Shaping a minibinder against the ribonuclease VapC

A tyrosine stood out on one helix of the archaeal ribonuclease VapC, between a patch of leucines and phenylalanines and an acidic rim. This surface was the site for a 64-residue minibinder with two helices. All structures and binding outcomes described here were model predictions, and experiments might show something different.

Target sequence: MAVLIDSNVIISLLIQSEKTQDAKEILLKVTDQPVTILNVIEEVIYVGLSLIYDCRGFKLRDEIRKGLNDQSTFFLNNLRYFIEEFEIKLIYPPDDLNLLFDTITTYRLLPNDALIAATCKHYGIKKIATFDDDFKRVDFLEVIEV

Starting binder: NLTGKEKKKEKRHKKARKKMKPIMKAISKLRNEPSDGDEDFRAKRKERLDLFAEFLDYTNQLLE

Folding the sequences together gives this model.
């Protein structure tokens, strides 16, 4: 009885946008134990920093090498606070390359999404909180949406 | 050494931090309270999410 929380819900909650209210509503529908994986948290951090600095790739790398600005420091602190206070449990993706490859090919998912789906299958997690409609192709998952 | 604009900004930031501390305490208190069934659990989580959103608004004020 767990719900996997995808990165785009966390990002939309922590960084104000047109989807912030929808992110709150989705999280209110999470009645079971919220879980996620470090790969999702890594994506939240990368995308969040990219949004704060308004750049990606080598430009973002160069900005980070200079040291984090105040907005980035607050963002990382807010992310840590959110994870801790809302008791989001970290689980570990399976060490199963065949499951990952099969998930990519079966459901036509990008690798990060396929890792999420493969993790859900491995643990018997049937619910995911996400804005990404691609998860609707995953037959064993129920997408929690607005 | 601070200009008038800088002193006014620092005063706003001090007010924002003063508001944030009680919010953090309220969130933690709600998390630690035993829930009386699923309806109470969901109501408390809604309140915690609303409080967290308010907290985030104050963190944005610290960037202004």
């Amino acid at each position: 009885m767990a719900v996997l929380i995808d990165s785009n819900v966390i990002i939309s909650l922590l960084i104000q946008s047109e989807k912030t209210q929808d992110a709150k509503e989705i999280l209110l529908k999470v009645t079971d134990q919220p879980v996620t994986i470090l790969n999702v948290i890594e994506e939240v951090i990368y995308v969040g920093l990219s949004l704060i600095y308004d750049c990606r790739g080598f430009k973002l790398r160069d900005e980070i090498r200079k040291g984090l600005n105040d907005q980035s420091t607050f963002f990382l602190n807010n992310l840590r606070y959110f994870i801790e206070e809302f008791e989001i449990k970290l689980i570990y993706p399976p060490d199963d390359l065949n499951l990952l490859f099969d998930t990519i090919t079966t459901y036509r998912l990008l690798p990060n999404d396929a890792l999420i789906a493969a993790t859900c299958k491995h643990y018997g997690i049937k619910k995911i909180a996400t804005f990404d409609d691609d998860f609707k192709r995953v037959d064993f998952l129920e997408v929690i949406e607005v | 050494n601070l200009t008038g604009k800088e002193k006014k900004k620092e005063k706003r930031h001090k007010k924002a931090r003063k508001k944030m501390k009680p919010i953090m305490k309220a969130i933690s208190k709600l998390r630690n309270e035993p829930s009386d069934g699923d309806e109470d659990f969901r109501a408390k989580r809604k309140e915690r999410l609303d409080l967290f959103a308010e907290f985030l608004d104050y963190t944005n004020q610290l960037l202004e």

The tyrosine, target Y81, touched binder M24 and I27 on the first helix and F52 and F55 on the second. The second helix also ran across the hydrophobic patch, while binder R31 reached the rim. Each step mutated the incumbent, the best design so far.

Step 1 made T59S in the second helix, where threonine had hydrogen-bonded to target N78. The variant scored below the incumbent. Serine kept the bond, and although binder L63 lost target D70, other packing appeared, so the contacts did not clearly explain the result.

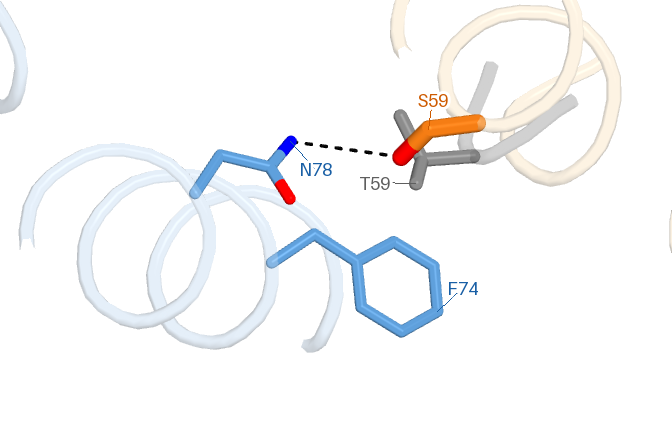
T59S beside target F74 and N78, with the old side chain in gray, the new one in orange and target residues in blue. Only one of the repeated predictions is pictured each time, with dashes for its possible hydrogen bonds; the description keeps to bonds found in a majority of the models.

Step 2 combined M24E and T59Y, replacing the methionine against target Y81 and the threonine bonded to target N78. The pair was predicted to be severely damaging. No reliable pose emerged; the bulk of tyrosine may have been hard to accommodate, but neither mutation was tested alone.

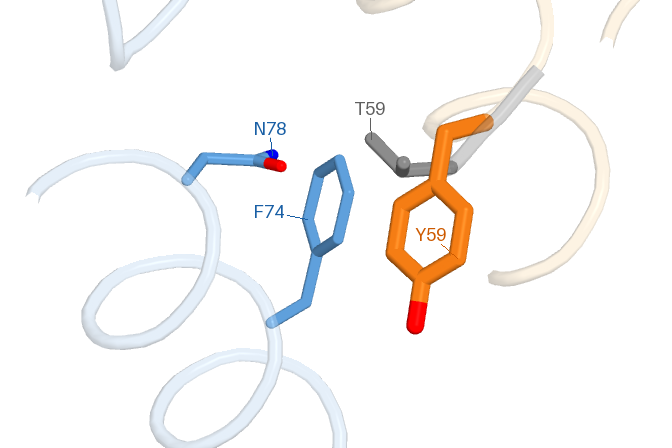
T59Y near target F74 and N78.

Step 3 introduced R42H, R48H and L49E along the second helix. Binder R42 had touched target T31, R48 had engaged target F86 and the E85 backbone, and L49 had nestled among target L27, L28 and F86. Predicted binding was far weaker, and the binder could not be placed with confidence. Burying a carboxylate among hydrophobic side chains was one plausible cost.

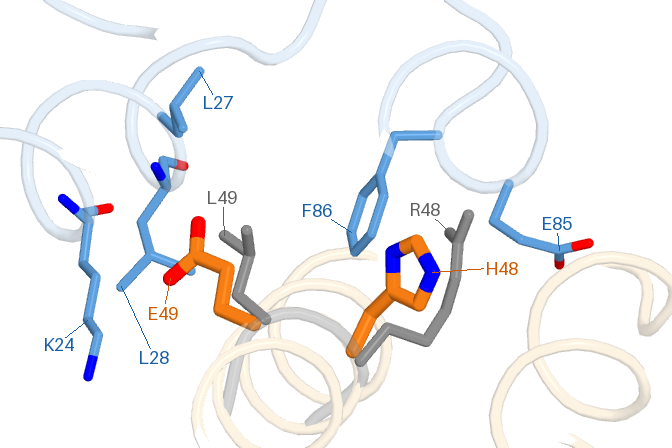
L49E and R48H laid onto the earlier design's pose, with target K24, L27, L28, E85 and F86.

In step 4, M24Q and R48D altered a contact with target Y81 and the arginine beside target E85 and F86. This design scored far below the incumbent and had no dependable pose. Aspartate might have repelled target E85, though the glutamine could also have contributed.

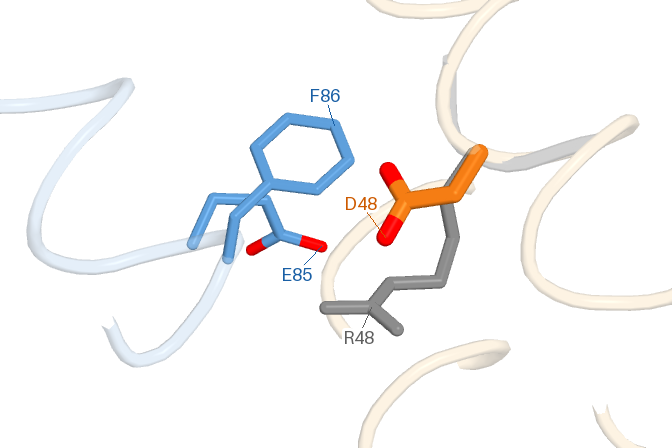
R48D beside target E85 and F86.

Step 5 paired S28D, at a first-helix serine that grazed target E85, with F55Y, at a ring resting on target Y81. The variant was predicted to bind more weakly. Tyrosine preserved the ring contact, whereas aspartate sat close to target E85, making charge repulsion a likely contributor.

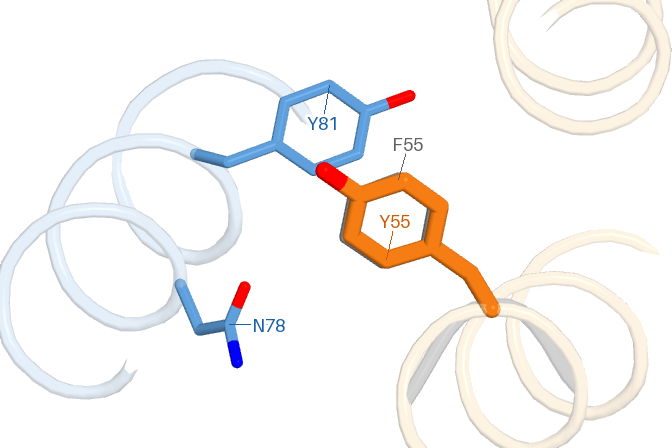
F55Y with target N78 and Y81.

Step 6 made R31L, R45M and L62S. Binder R31 had formed a salt bridge with target E85, R45 had hydrogen-bonded to the target V30 backbone, and L62 had leaned on target F74. Together the mutations were predicted to be highly damaging. The new leucine and methionine packed against the target without those polar bonds, and serine hardly reached target F74. Any of these losses could have mattered.

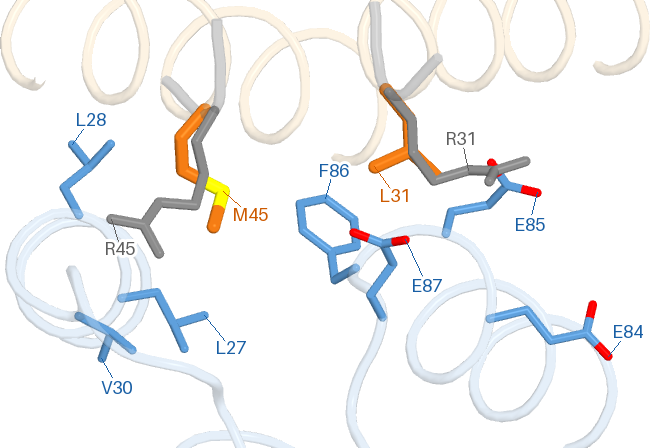
R45M and R31L among target L28, V30, E85, F86 and E87.

Step 7 tried F55M, against target Y81, with D57S, at a second-helix position lacking a stable target partner. The result scored below the incumbent. Methionine still touched target Y81 and serine remained unengaged. A flat ring may have suited the tyrosine better than a flexible chain, or serine may have weakened the helix.

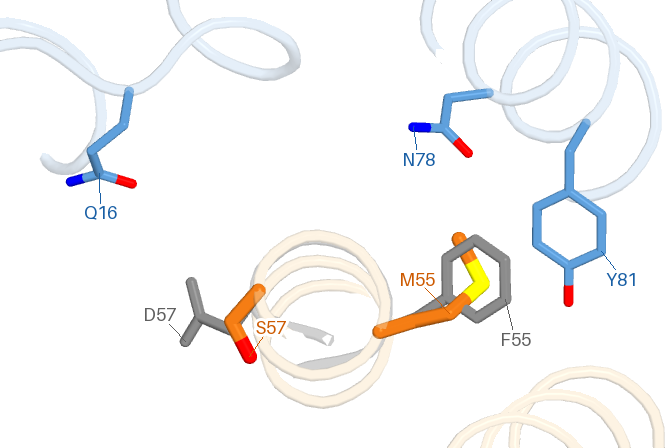
F55M and D57S near target Q16, N78 and Y81.

Step 8 made P22K in the first helix, where proline had no lasting contact with the target. The variant was predicted to bind more tightly and became the incumbent. Lysine made no such contact either, but binder M24 and S28 now engaged target E85, and binder R31 bonded to the target E84 backbone, while binder I27 and F52 left target Y81. Proline lacks the backbone NH that helices use for hydrogen bonding, so its removal probably helped this helix settle.

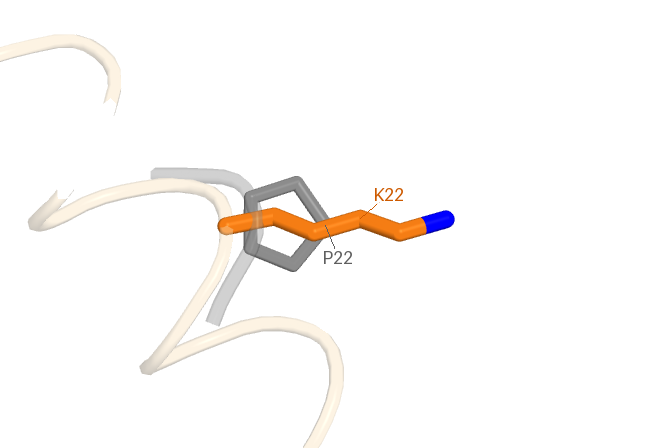
P22K, with no target residue near enough to draw.

Step 9 applied R31H and R48Y to the two arginines bonded to target E85. The design scored far below the new incumbent. Histidine touched only target E87, and tyrosine lay against target E85 and F86. The salt bridge and both backbone hydrogen bonds were gone, suggesting that the acidic rim had been left poorly matched.

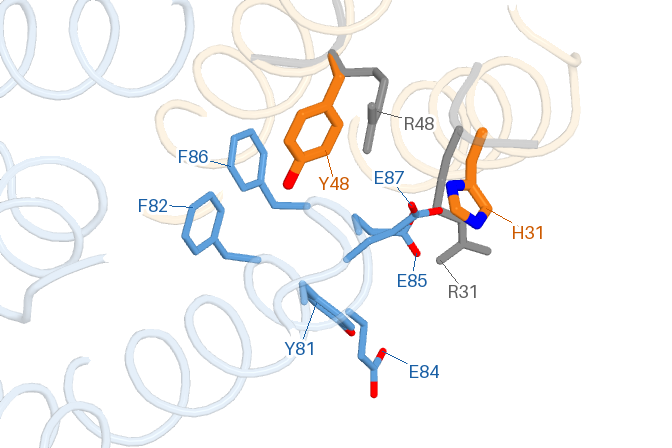
R48Y and R31H around target E84, E85, F86 and E87.

Step 10 revisited T59S, at the partner of target N78, now with K22 in the binder. The mutation was predicted to be tolerated, leaving binding about unchanged. Serine again kept the hydrogen bond, so the value of threonine's methyl group seemed to depend on the surrounding design.

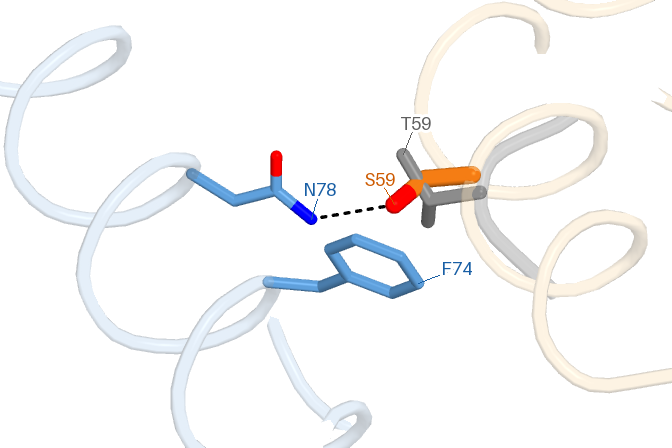
T59S next to target F74 and N78.

Step 11 brought together R42K, F52A and F55K. Binder R42 had touched target T31, F55 had met target Y81, and F52 had filled a pocket of target L13, L14, F82 and F86. Much weaker binding was predicted, with no trustworthy pose. Alanine would probably have left the pocket empty, although its effect was not isolated.

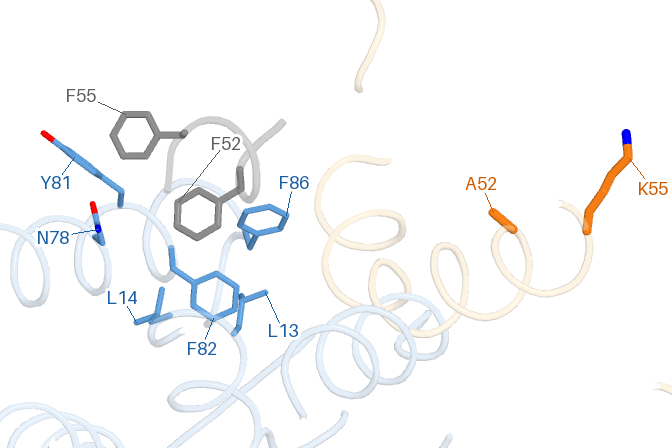
F52A and F55K laid onto the earlier design's pose, with target L13, L14, Y81, F82 and F86.

Step 12 changed only the ring in that pocket, through F52Y. It scored below the incumbent. Tyrosine retained the same packing partners and added a hydrogen bond to the target N78 backbone. That bond apparently did not repay the cost of stripping water from a hydroxyl and fitting it into a hydrophobic space.

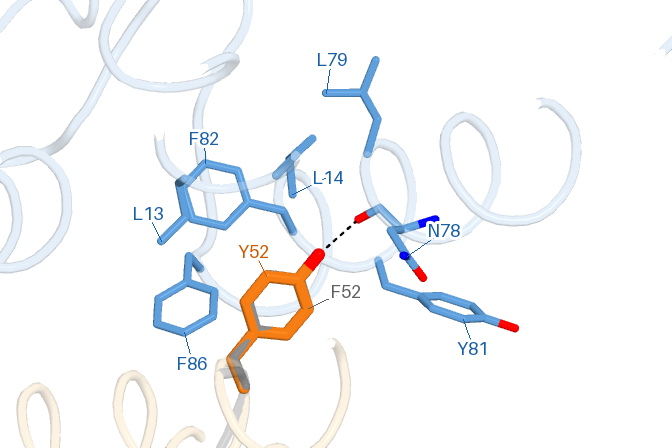
F52Y among target L13, L14, N78, F82 and F86.

Step 13 made L62K near the end of the second helix, where leucine rested on target F74. This single mutation was predicted to be strongly damaging. Lysine found no stable partner, and binder R42 lost target T31. The aromatic face of target F74 seemed to need a nonpolar neighbor.

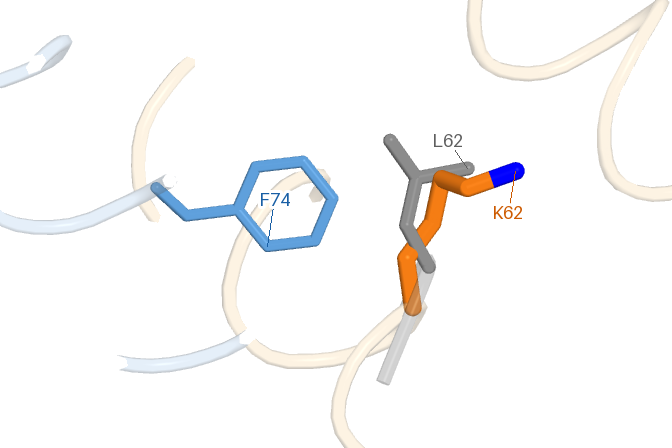
L62K beside target F74.

In step 14, R31N, L49F and F52L changed the salt-bridge partner of target E85, the leucine against target L27 and L28, and the pocket ring. The variant scored far below the incumbent, and its pose was uncertain. Both core positions stayed hydrophobic, so shape may have mattered, but losing the arginine was another possible cause.

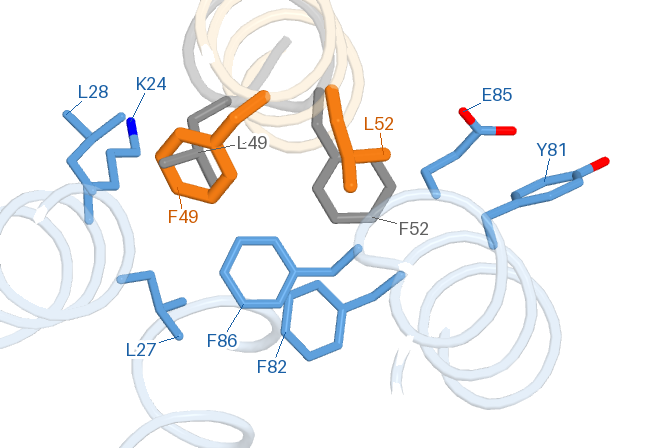
L49F and F52L near target L27, L28, F82 and F86.

Step 15 combined F41L, at a contact with target T31, with L49Q and F52Y, at the two core residues flanking target F86. The design was predicted to bind far more weakly. It gave no convincing pose, perhaps because two polar groups now faced the hydrophobic patch.

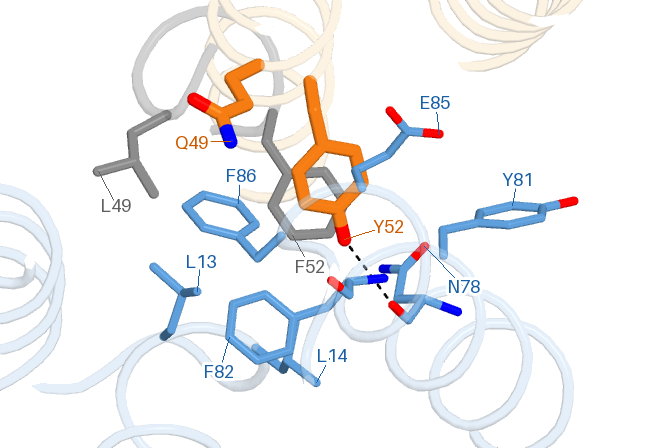
F52Y and L49Q with target L13, L14, F82 and F86.

Step 16 made M24E and I27L in the first helix. Methionine had touched target Y81 and E85, and isoleucine only the latter. The pair was predicted to be advantageous and was carried forward with K22. Both new side chains met target Y81, as did binder F52 once more, and binder R48 gained a salt bridge to target E85. Better seating around the tyrosine was a reasonable explanation, with the credit unresolved between the mutations.

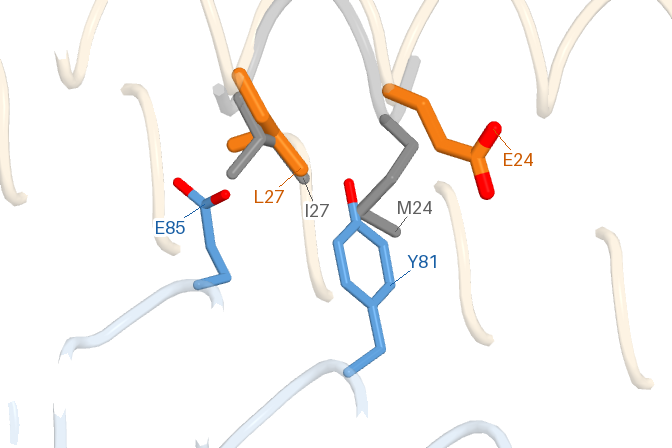
M24E and I27L beside target Y81 and E85.

Step 17 reversed those mutations beside target Y81, through E24M and L27I, and added R48M at the arginine bonded to target E85. The variant scored about level with the incumbent. Binder M48 lost the polar bonds but still lay on target F86, suggesting that a long nonpolar chain could serve here, at least with binder R31 present.

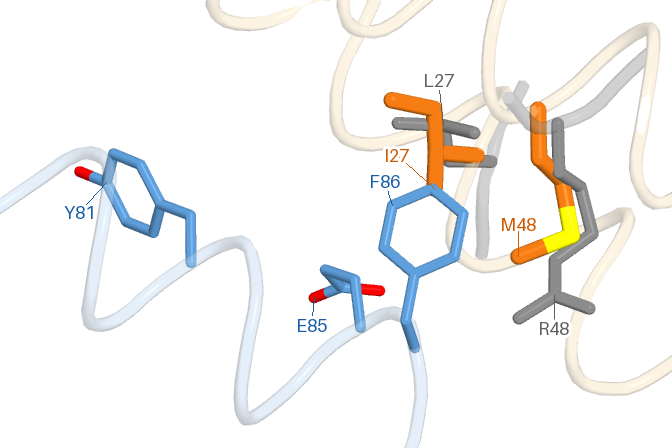
R48M and L27I near target Y81, E85 and F86.

Step 18 introduced H13K, at an unengaged first-helix position, with E24M beside target Y81 and R48K beside target E85 and F86. Weaker binding was predicted. Binder M24 touched target Y81 and E85, and binder K48 kept the backbone bond without the salt bridge. Binder D50 and T59 also lost their bonds to target K24 and N78, so the cost may have been spread across the interface.

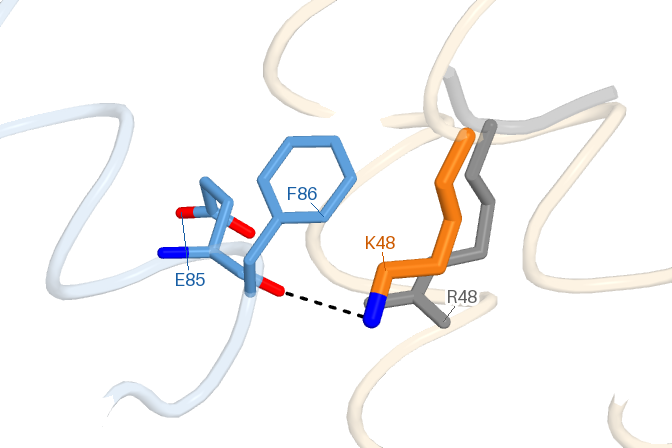
R48K with target E85 and F86.

Step 19 made A26K, F41L and T59S. Binder A26 had no regular target partner, F41 only brushed target T31, and T59 bonded to target N78. The variant scored above the incumbent and replaced it. Serine kept the bond, the lysine and leucine made no lasting target contacts, and binder R42 and R45 shifted onto target L28. The contacts did not reveal which mutation helped.

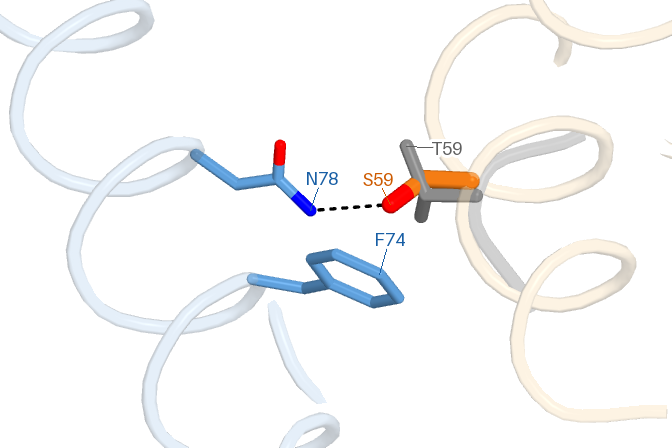
T59S alongside target F74 and N78.

That design was the best overall. It carried P22K, M24E, A26K, I27L, F41L and T59S, had a confidently modelled interface, and was predicted to bind far more tightly than the starting binder.

Final binder: NLTGKEKKKEKRHKKARKKMKKIEKKLSKLRNEPSDGDEDLRAKRKERLDLFAEFLDYSNQLLE

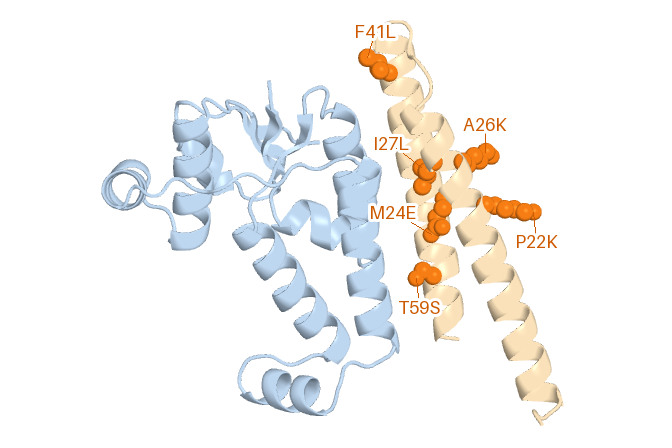
The final complex, with the target in pale blue, the binder in pale orange and side chains changed from the start as orange spheres.

The predictions favored a hydrophobic stripe along the binder's second helix: leucine at 49 against target L27, L28 and F86, phenylalanine at 52 in the pocket, and leucine at 62 on target F74. Single mutations supported the choices at 52 and 62, while the case for 49 rested on combinations. Binder L56 and L63 completed the stripe but were never varied. Around target Y81, the favored set was binder E24, L27 and F55.

At the edges, the predictions favored arginine at binder position 31 for target E85, arginine or methionine at 48 over target F86, and a small hydroxyl side chain at 59 for target N78. Binder R45 added a bond to the target backbone, and D50 a salt bridge to target K24. The predictions argued against proline at 22, polar or charged groups in the stripe and, more tentatively, aspartate close to target E85.